# Editing a nanobody against Type IV secretion protein Rhs

The target is Type IV secretion protein Rhs from Enterobacterales.

Target sequence: MQEGTLRLLTSGELRLARELFHDAINYAKVWIHCDSYLPFGLQQPQRVMAPNGEIYFRSYNYCADFSLADIVRQHLFMHEMTHVWQFQKSYNVRLHGLFFL

Starting nanobody, numbered sequentially along the chain: EVQLVESGGGVVQPGRSLRLSCAASGFTSSLSFMSWVRQAPGKGLEWIGDIDDDGDTGYNPSLKSLVTISRDDSTNTLYLQMNSLRAEDTAIYYCAKDVGTPGRHSWLWGKGTLVTVSS

Structure prediction before any mutation:
């Protein structure tokens, strides 16, 4: 897969994530990238990152639909969804604590 | 405006340690996801490591035993501790901050600080 692609969760991926997270995640805000999060392609090929509530796979680990992949890749996907969940919890706290200048 | 200013570079002897600082200024953001990156003379950029707003770090495996990243949220300062410095650690060291929004990240870079390791 050529890097630079962006997509939402597939229906299968959504079913997998809902089994653990239910409605705790706003799934409409979860984007899957096949690209480097770090600038200049500095995200190492085997590293997966989810620092901003979206998941960045390099082509090495990317799947068009993780729900159809092997169990190792399904676990990788669900692990990254844990980071998405943590981000969304933290982001909601930051929004409630915003100050205006 | 948000600015990143690295400091602490200089000439050091091999085997010594050095701590670099990256001061973030501006009210619009706290330290969020921050990275250290370096560039040796004539070489490409090399990722050193990063730290998130919870303090969790990730490191380049080739540097993991030699570097530590930390942050002080009360002073908006990011640190890079480097130990057992070698000549190949000679580089300009940059800090970088994700200043984008969800779905549309953007990176702010500091001006860099030069570290020269020579005997």
């Amino acid at each position: 897969m050529q890097e630079g692609t962006l997509r939402l969760l597939t229906s299968g991926e959504l079913r997998l994530a809902r089994e653990l997270f239910h409605d705790a995640i706003n799934y409409a805000k979860v984007w899957i990238h096949c690209d480097s999060y770090l600038p200049f392609g500095l995200q190492q090929p085997q590293r997966v990152m989810a620092p901003n509530g979206e998941i960045y796979f390099r082509s090495y680990n990317y799947c068009a639909d993780f729900s159809l992949a092997d169990i190792v890749r399904q676990h990788l996907f669900m692990h990254e969804m844990t980071h998405v969940w943590q981000f969304q919890k933290s982001y909601n706290v930051r929004l409630h604590g915003l100050f205006f200048l | 405006e948000v600015q990143l200013v690295e400091s602490g570079g200089g000439v050091v002897q091999p085997g010594r340690s050095l701590r670099l600082s990256c001061a973030a200024s501006g009210f619009t953001s706290s330290l969020s996801f921050m990275s250290w990156v370096r560039q040796a003379p004539g070489k490409g950029l090399e990722w050193i490591g990063d730290i998130d707003d919870d303090g969790d770090t990730g490191y380049n495996p080739s540097l993991k035993s030699l570097v530590t990243i930390s942050r002080d949220d009360s002073t908006n300062t990011l640190y890079l501790q480097m130990n057992s410095l070698r000549a190949e650690d000679t580089a300009i060291y940059y800090c970088a901050k994700d200043v984008g929004t969800p779905g549309r990240h953007s990176w702010l870079w500091g001006k860099g600080t030069l570290v020269t390791v020579s005997s």

All structures and effects on binding described here are a model's predictions, not measurements.

## Trial 1: D98E

The model sees essentially no change in the likelihood of binding, so the starting design remains the incumbent, the best so far. In the binder's CDR3 loop, D98 rests against target Y37 and hydrogen bonds to it. Glutamate keeps the charge and the packing but, one carbon longer, loses the bond. That bond therefore seems to contribute little.

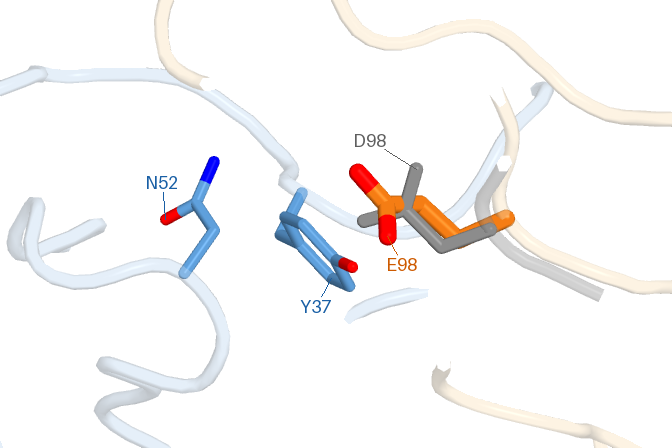
D98E beside target Y37 and N52, with the old side chain gray, the new one orange and target residues blue. Here and below, any dashes link polar atoms that lie close in one sampled model; only those that persist from model to model count as bonds in the text.

## Trial 2: H105E

This edit is expected to help, and the result becomes the incumbent. H105, in CDR3, lies against target Y37 and Y56, hydrogen bonding to Y56 and to the backbone of Y37. Glutamate gives up the backbone bond but keeps the rest. A carboxylate is a good acceptor for a tyrosine hydroxyl, so one well-matched bond may be worth more than the previous two.

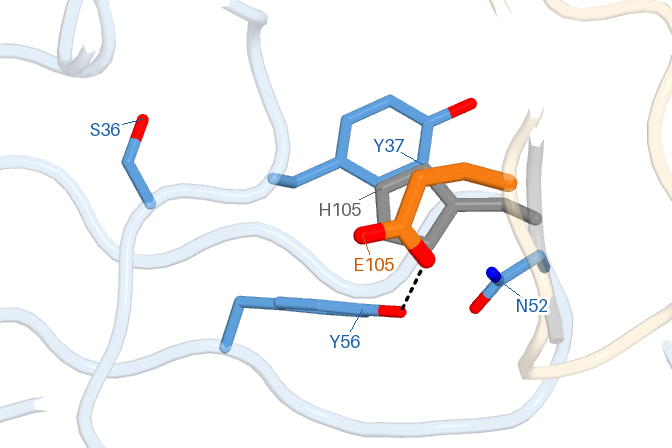
H105E with target S36, Y37, N52 and Y56.

## Trial 3: D50W

The design is far less likely to bind, by the model, and D50 stays. This CDR2 aspartate forms a salt bridge with target R47. With tryptophan there, the binder cannot be placed reliably, so there are no new contacts to read. Losing the charge pair and crowding the site with a large ring are both plausible causes.

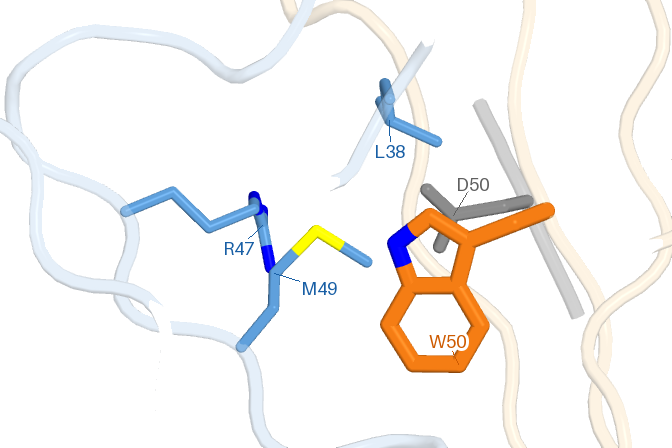
D50W with target L38, R47 and M49.

## Trial 4: L31N and D52M

Together these edits are expected to help, and both join the incumbent. Neither L31 in CDR1 nor D52 in CDR2 holds a lasting contact. The new N31 grazes target Y37, P51, N52, F87 and R94, while M52 just reaches target R47.

The clearer changes are elsewhere. Binder S30 now meets target Y91 and makes a backbone hydrogen bond to R94, and binder F33 gains contact with target L38, although binder W107 loses its bond to the Y37 backbone. The pair may let CDR1 settle closer to the target, but neither edit can be credited alone.

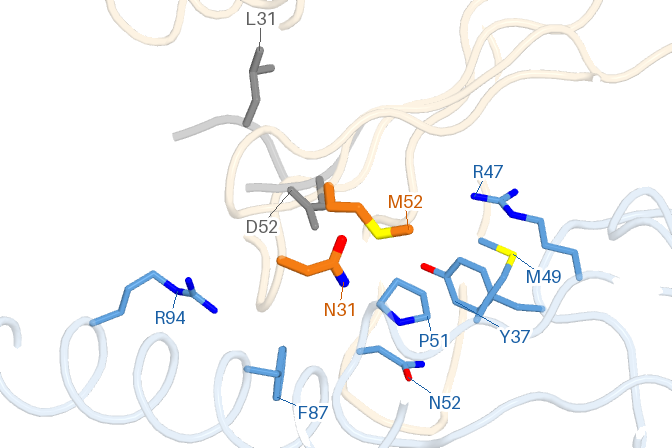
L31N and D52M, with the old binder laid onto the new pose, near target Y37, R47, P51, F87 and R94.

## Trial 5: S30G

Predicted binding stays about level, and the incumbent keeps S30. Glycine loses the packing against target Y91 and the backbone bond to R94, which it now only brushes. These newly gained contacts thus appear dispensable, a warning against using them to explain the previous improvement.

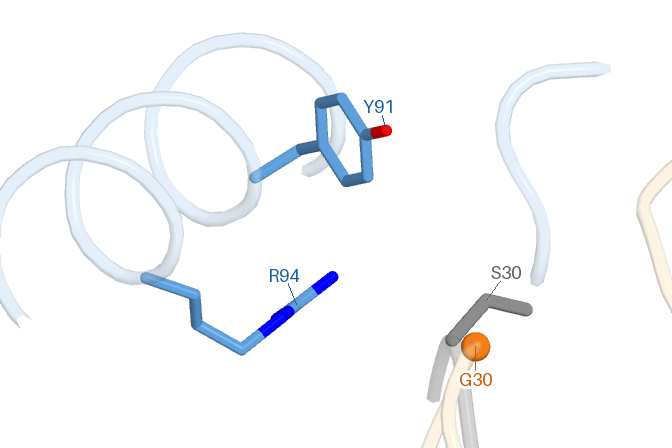
S30G with target Y91 and R94.

## Trial 6: D53E and D98K

This pair is expected to hurt badly and is dropped. In the incumbent, D53 of CDR2 forms a salt bridge with target R94, and D98 bonds to target Y37. The variant has no dependable pose. D53E preserves the charge, whereas D98K reverses it and adds considerable length, making lysine the likelier culprit, though the trial does not separate them.

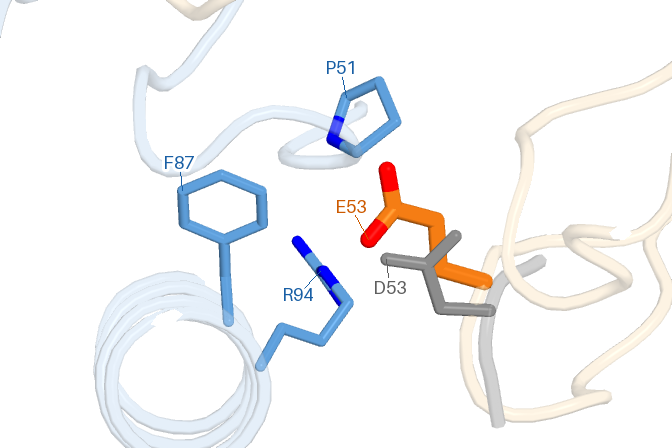
D53E with target P51, F87 and R94.

## Trial 7: N31L and E105A

By the model, binding becomes less likely, so the incumbent stands. Restoring leucine at binder position 31 removes the light contacts of asparagine, and neighbouring S30 lets go of target Y91 and R94. Alanine at 105 still touches target Y37 but loses both packing and hydrogen bonding with Y56. Either loop could account for the decline.

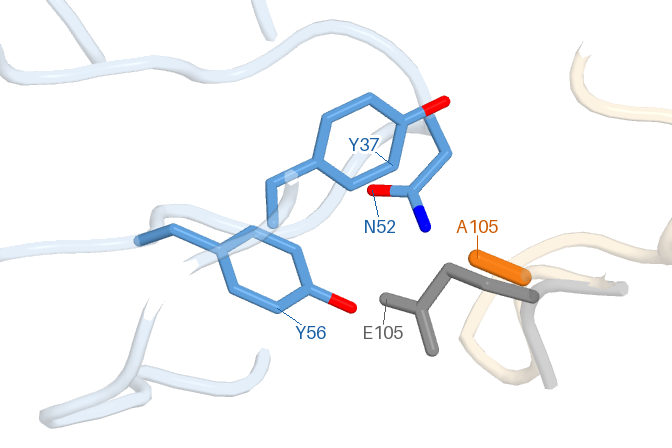
E105A with target Y37, N52 and Y56.

## Trial 8: D98Y

Tyrosine makes the design much less likely to bind, by the model, and is discarded. One might picture its ring stacking on target Y37, the partner of D98, but no trustworthy complex emerges. Since glutamate is tolerated here, a reasonable inference is that the site lacks room for a bulky ring.

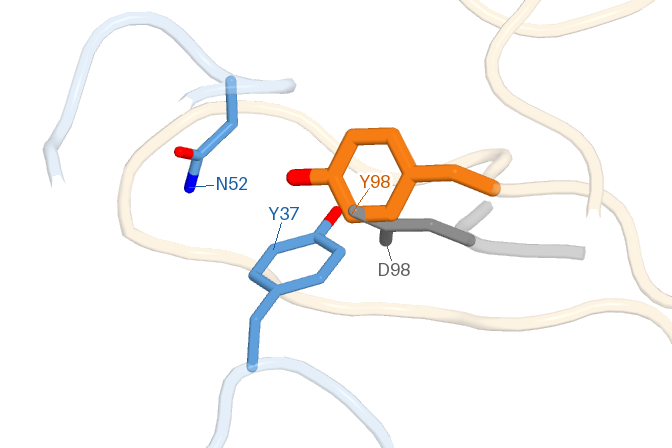
D98Y with target Y37 and N52.

## Trial 9: E105Y and W107Q

These CDR3 edits are expected to hurt severely, and neither is kept. In the incumbent, E105 engages target Y37 and Y56, while W107 covers target Y37, L38 and P39. The edited binder's placement is too uncertain to interpret. Glutamine cannot supply tryptophan's broad nonpolar face, which may explain the loss, but tyrosine at 105 could also contribute.

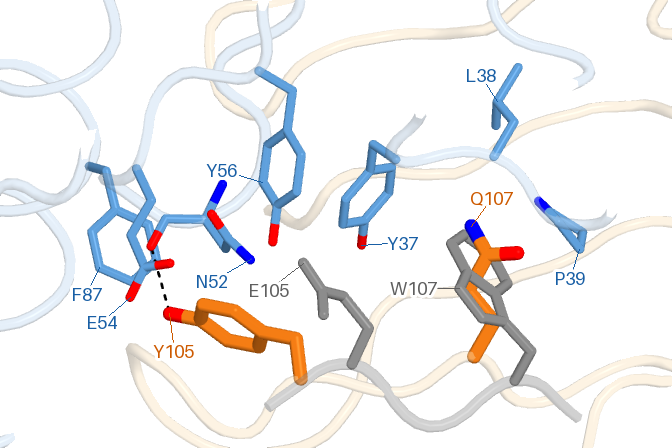
E105Y and W107Q near target Y37, L38, P39 and Y56.

## Trial 10: S30W and E105M

The predicted effect is roughly neutral, leaving the incumbent in place. Binder W30 keeps the backbone bond to target R94 and spreads over Y91, R94, L95 and L98, and binder N31 gains a hydrogen bond to target Y37. M105 lies against target Y37 and Y56 but lacks the bond to Y56. Gains and losses may cancel, or both may be small. More contact does not automatically improve a design.

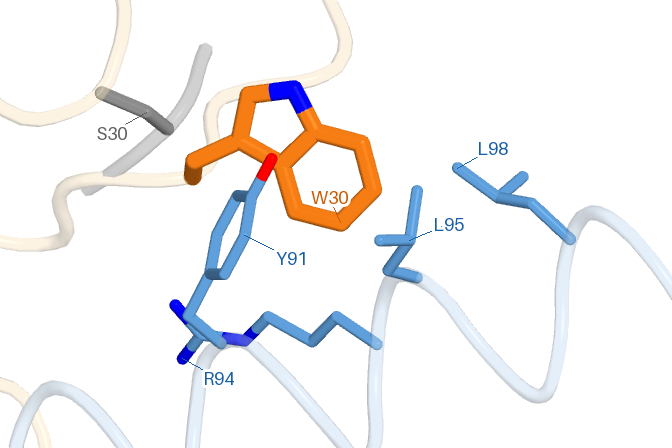
S30W with target Y91, R94, L95 and L98.

## Trial 11: M52D and E105H

Returning to these two starting residues is expected to hurt, so M52 and E105 stay. Binder D52 loses the faint contact with target R47, and binder S30 loses its bond to R94. Meanwhile, binder H105 and W107 recover hydrogen bonds to the target's Y37 backbone, and the backbone of binder G103 bonds to target E54. The contacts explain the decline poorly, but it agrees with trials 2 and 4.

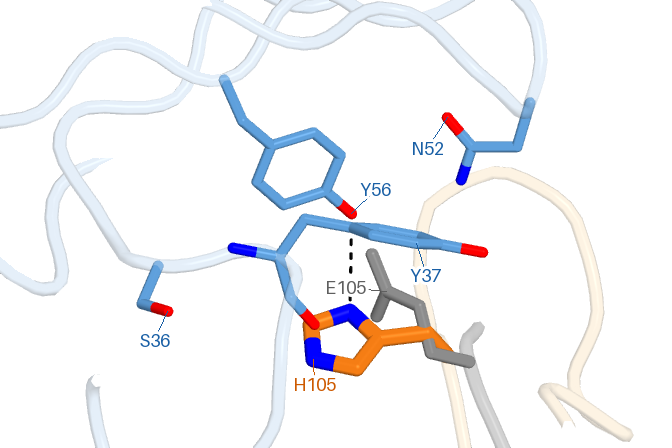
E105H with target S36, Y37, N52 and Y56.

## Trial 12: D53G

The design is about as likely to bind as before, by the model, and the incumbent retains D53. Glycine gives up the salt bridge with target R94 and finds no stable replacement. That bridge seems optional, perhaps because pairing the charges barely repays the cost of stripping away their water.

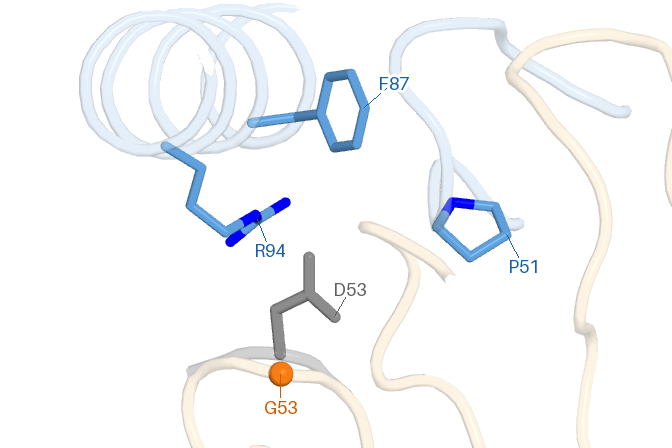
D53G with target P51, F87 and R94.

## Trial 13: D98N and E105R

The model rates this variant far less likely to bind, and it is set aside. Binder N98 keeps a hydrogen bond to target Y37 but no longer packs there. R105 looks well connected, with a salt bridge to target D35, bonds to the backbones of S36 and Y37, and packing against Y37 and Y56. Binder S30, however, loses its contacts. These changes hardly explain so large a drop, though, as in trial 6, a positive charge has replaced a negative one near target Y37.

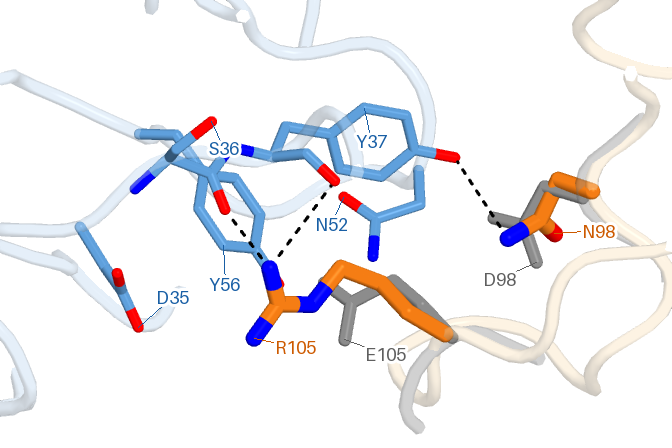
E105R and D98N with target D35, S36, Y37, N52 and Y56.

## Trial 14: D53P and E105G

The combination is expected to hurt and is not carried forward. Binder P53 trades the salt bridge with target R94 for a glancing contact with P51, G105 loses hold of both target tyrosines, and binder S30 disengages again. Because trial 12 shows the bridge can go, suspicion falls on the missing side chain at 105, although proline could also distort CDR2.

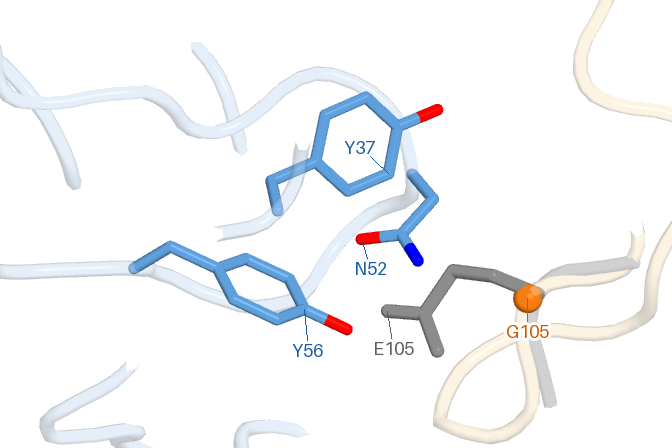
E105G with target Y37, N52 and Y56.

## Trial 15: N31D and G103R

Binding is less likely, by the model, and the incumbent holds. In CDR3, G103 only skims target N52, E54 and Y56, whereas arginine lies along L6, W31, H33 and E54 and forms a salt bridge with E54. Binder P102 shifts from target F87 to E54. In CDR1, D31 merely brushes target S90 and R94, and binder S30 loses its contacts. A cost in one loop may be hiding a benefit in the other.

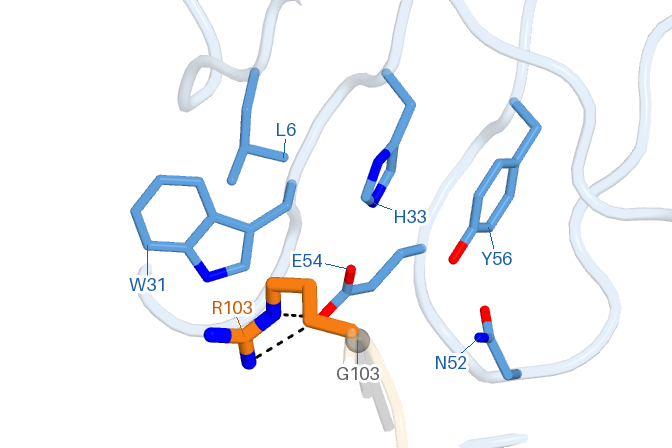
G103R near target L6, W31, H33 and E54.

## Trial 16: D98P and G103R

This pairing is expected to help and gives the new incumbent. Binder R103 again reaches target L6, W31 and H33 and pairs with E54. P98 rests against target Y37 without a hydrogen bond, while binder N31 gains one to that tyrosine. Binder P102 moves from target F87 to N52 and E54, and E105 loses its bond to target Y56.

Compact proline may fit where larger residues do not, and may steady CDR3. Arginine makes the same contacts as in trial 15, so the opposite outcomes suggest that N31D hurts, D98P helps, or both. Neither retained edit is tested alone.

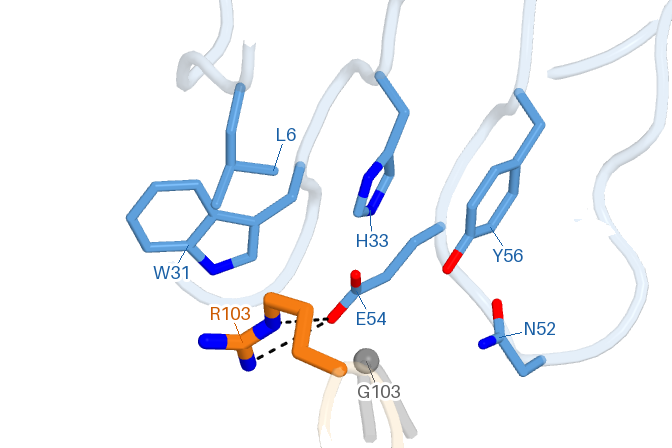
G103R with target L6, W31, H33, N52, E54 and Y56.

## The final design

The best design overall comes from trial 16 and carries L31N, D52M, D98P, G103R and H105E. By the model, it is far more likely to bind than the start, with moderate confidence in the predicted interface.

Final sequence: EVQLVESGGGVVQPGRSLRLSCAASGFTSSNSFMSWVRQAPGKGLEWIGDIMDDGDTGYNPSLKSLVTISRDDSTNTLYLQMNSLRAEDTAIYYCAKPVGTPRRESWLWGKGTLVTVSS

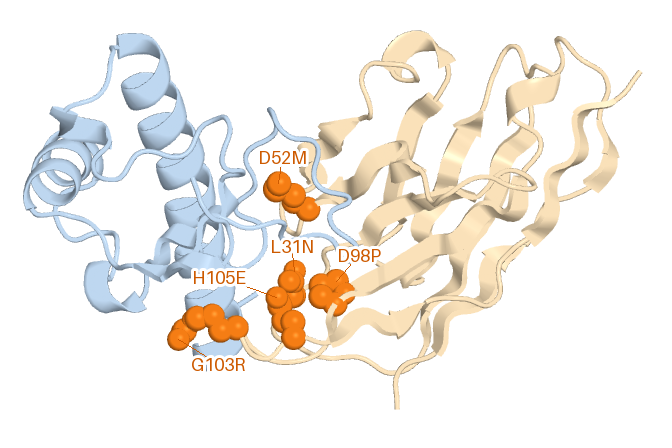
The final complex, with the target pale blue, the binder pale orange and side chains that differ from the start as orange spheres.

## What this target wants from a binder

The predictions favor a binder that surrounds target Y37 and covers the nonpolar stretch of L38, P39, F40 and L42. Binder F33 and W107, with framework residues V37, L45, W47 and W109, provide that aromatic and aliphatic surface, though only W107 is edited here.

Around target Y37, the favored binder has a neutral, polar asparagine at 31 (introduced with methionine at 52), a compact residue at 98, and glutamate at 105, which in the final complex hydrogen bonds to target Y37 and N52. Charges are matched locally, with binder D50 facing target R47 and binder R103 facing target E54. Binder positions 30 and 53 appear more forgiving, since each accepts glycine.

The predictions disfavor bulky rings at 50 and 98. Evidence from paired edits also argues against positive charge at 98 or 105, very small residues at 105, aspartate at 31, and giving up the tryptophan at 107.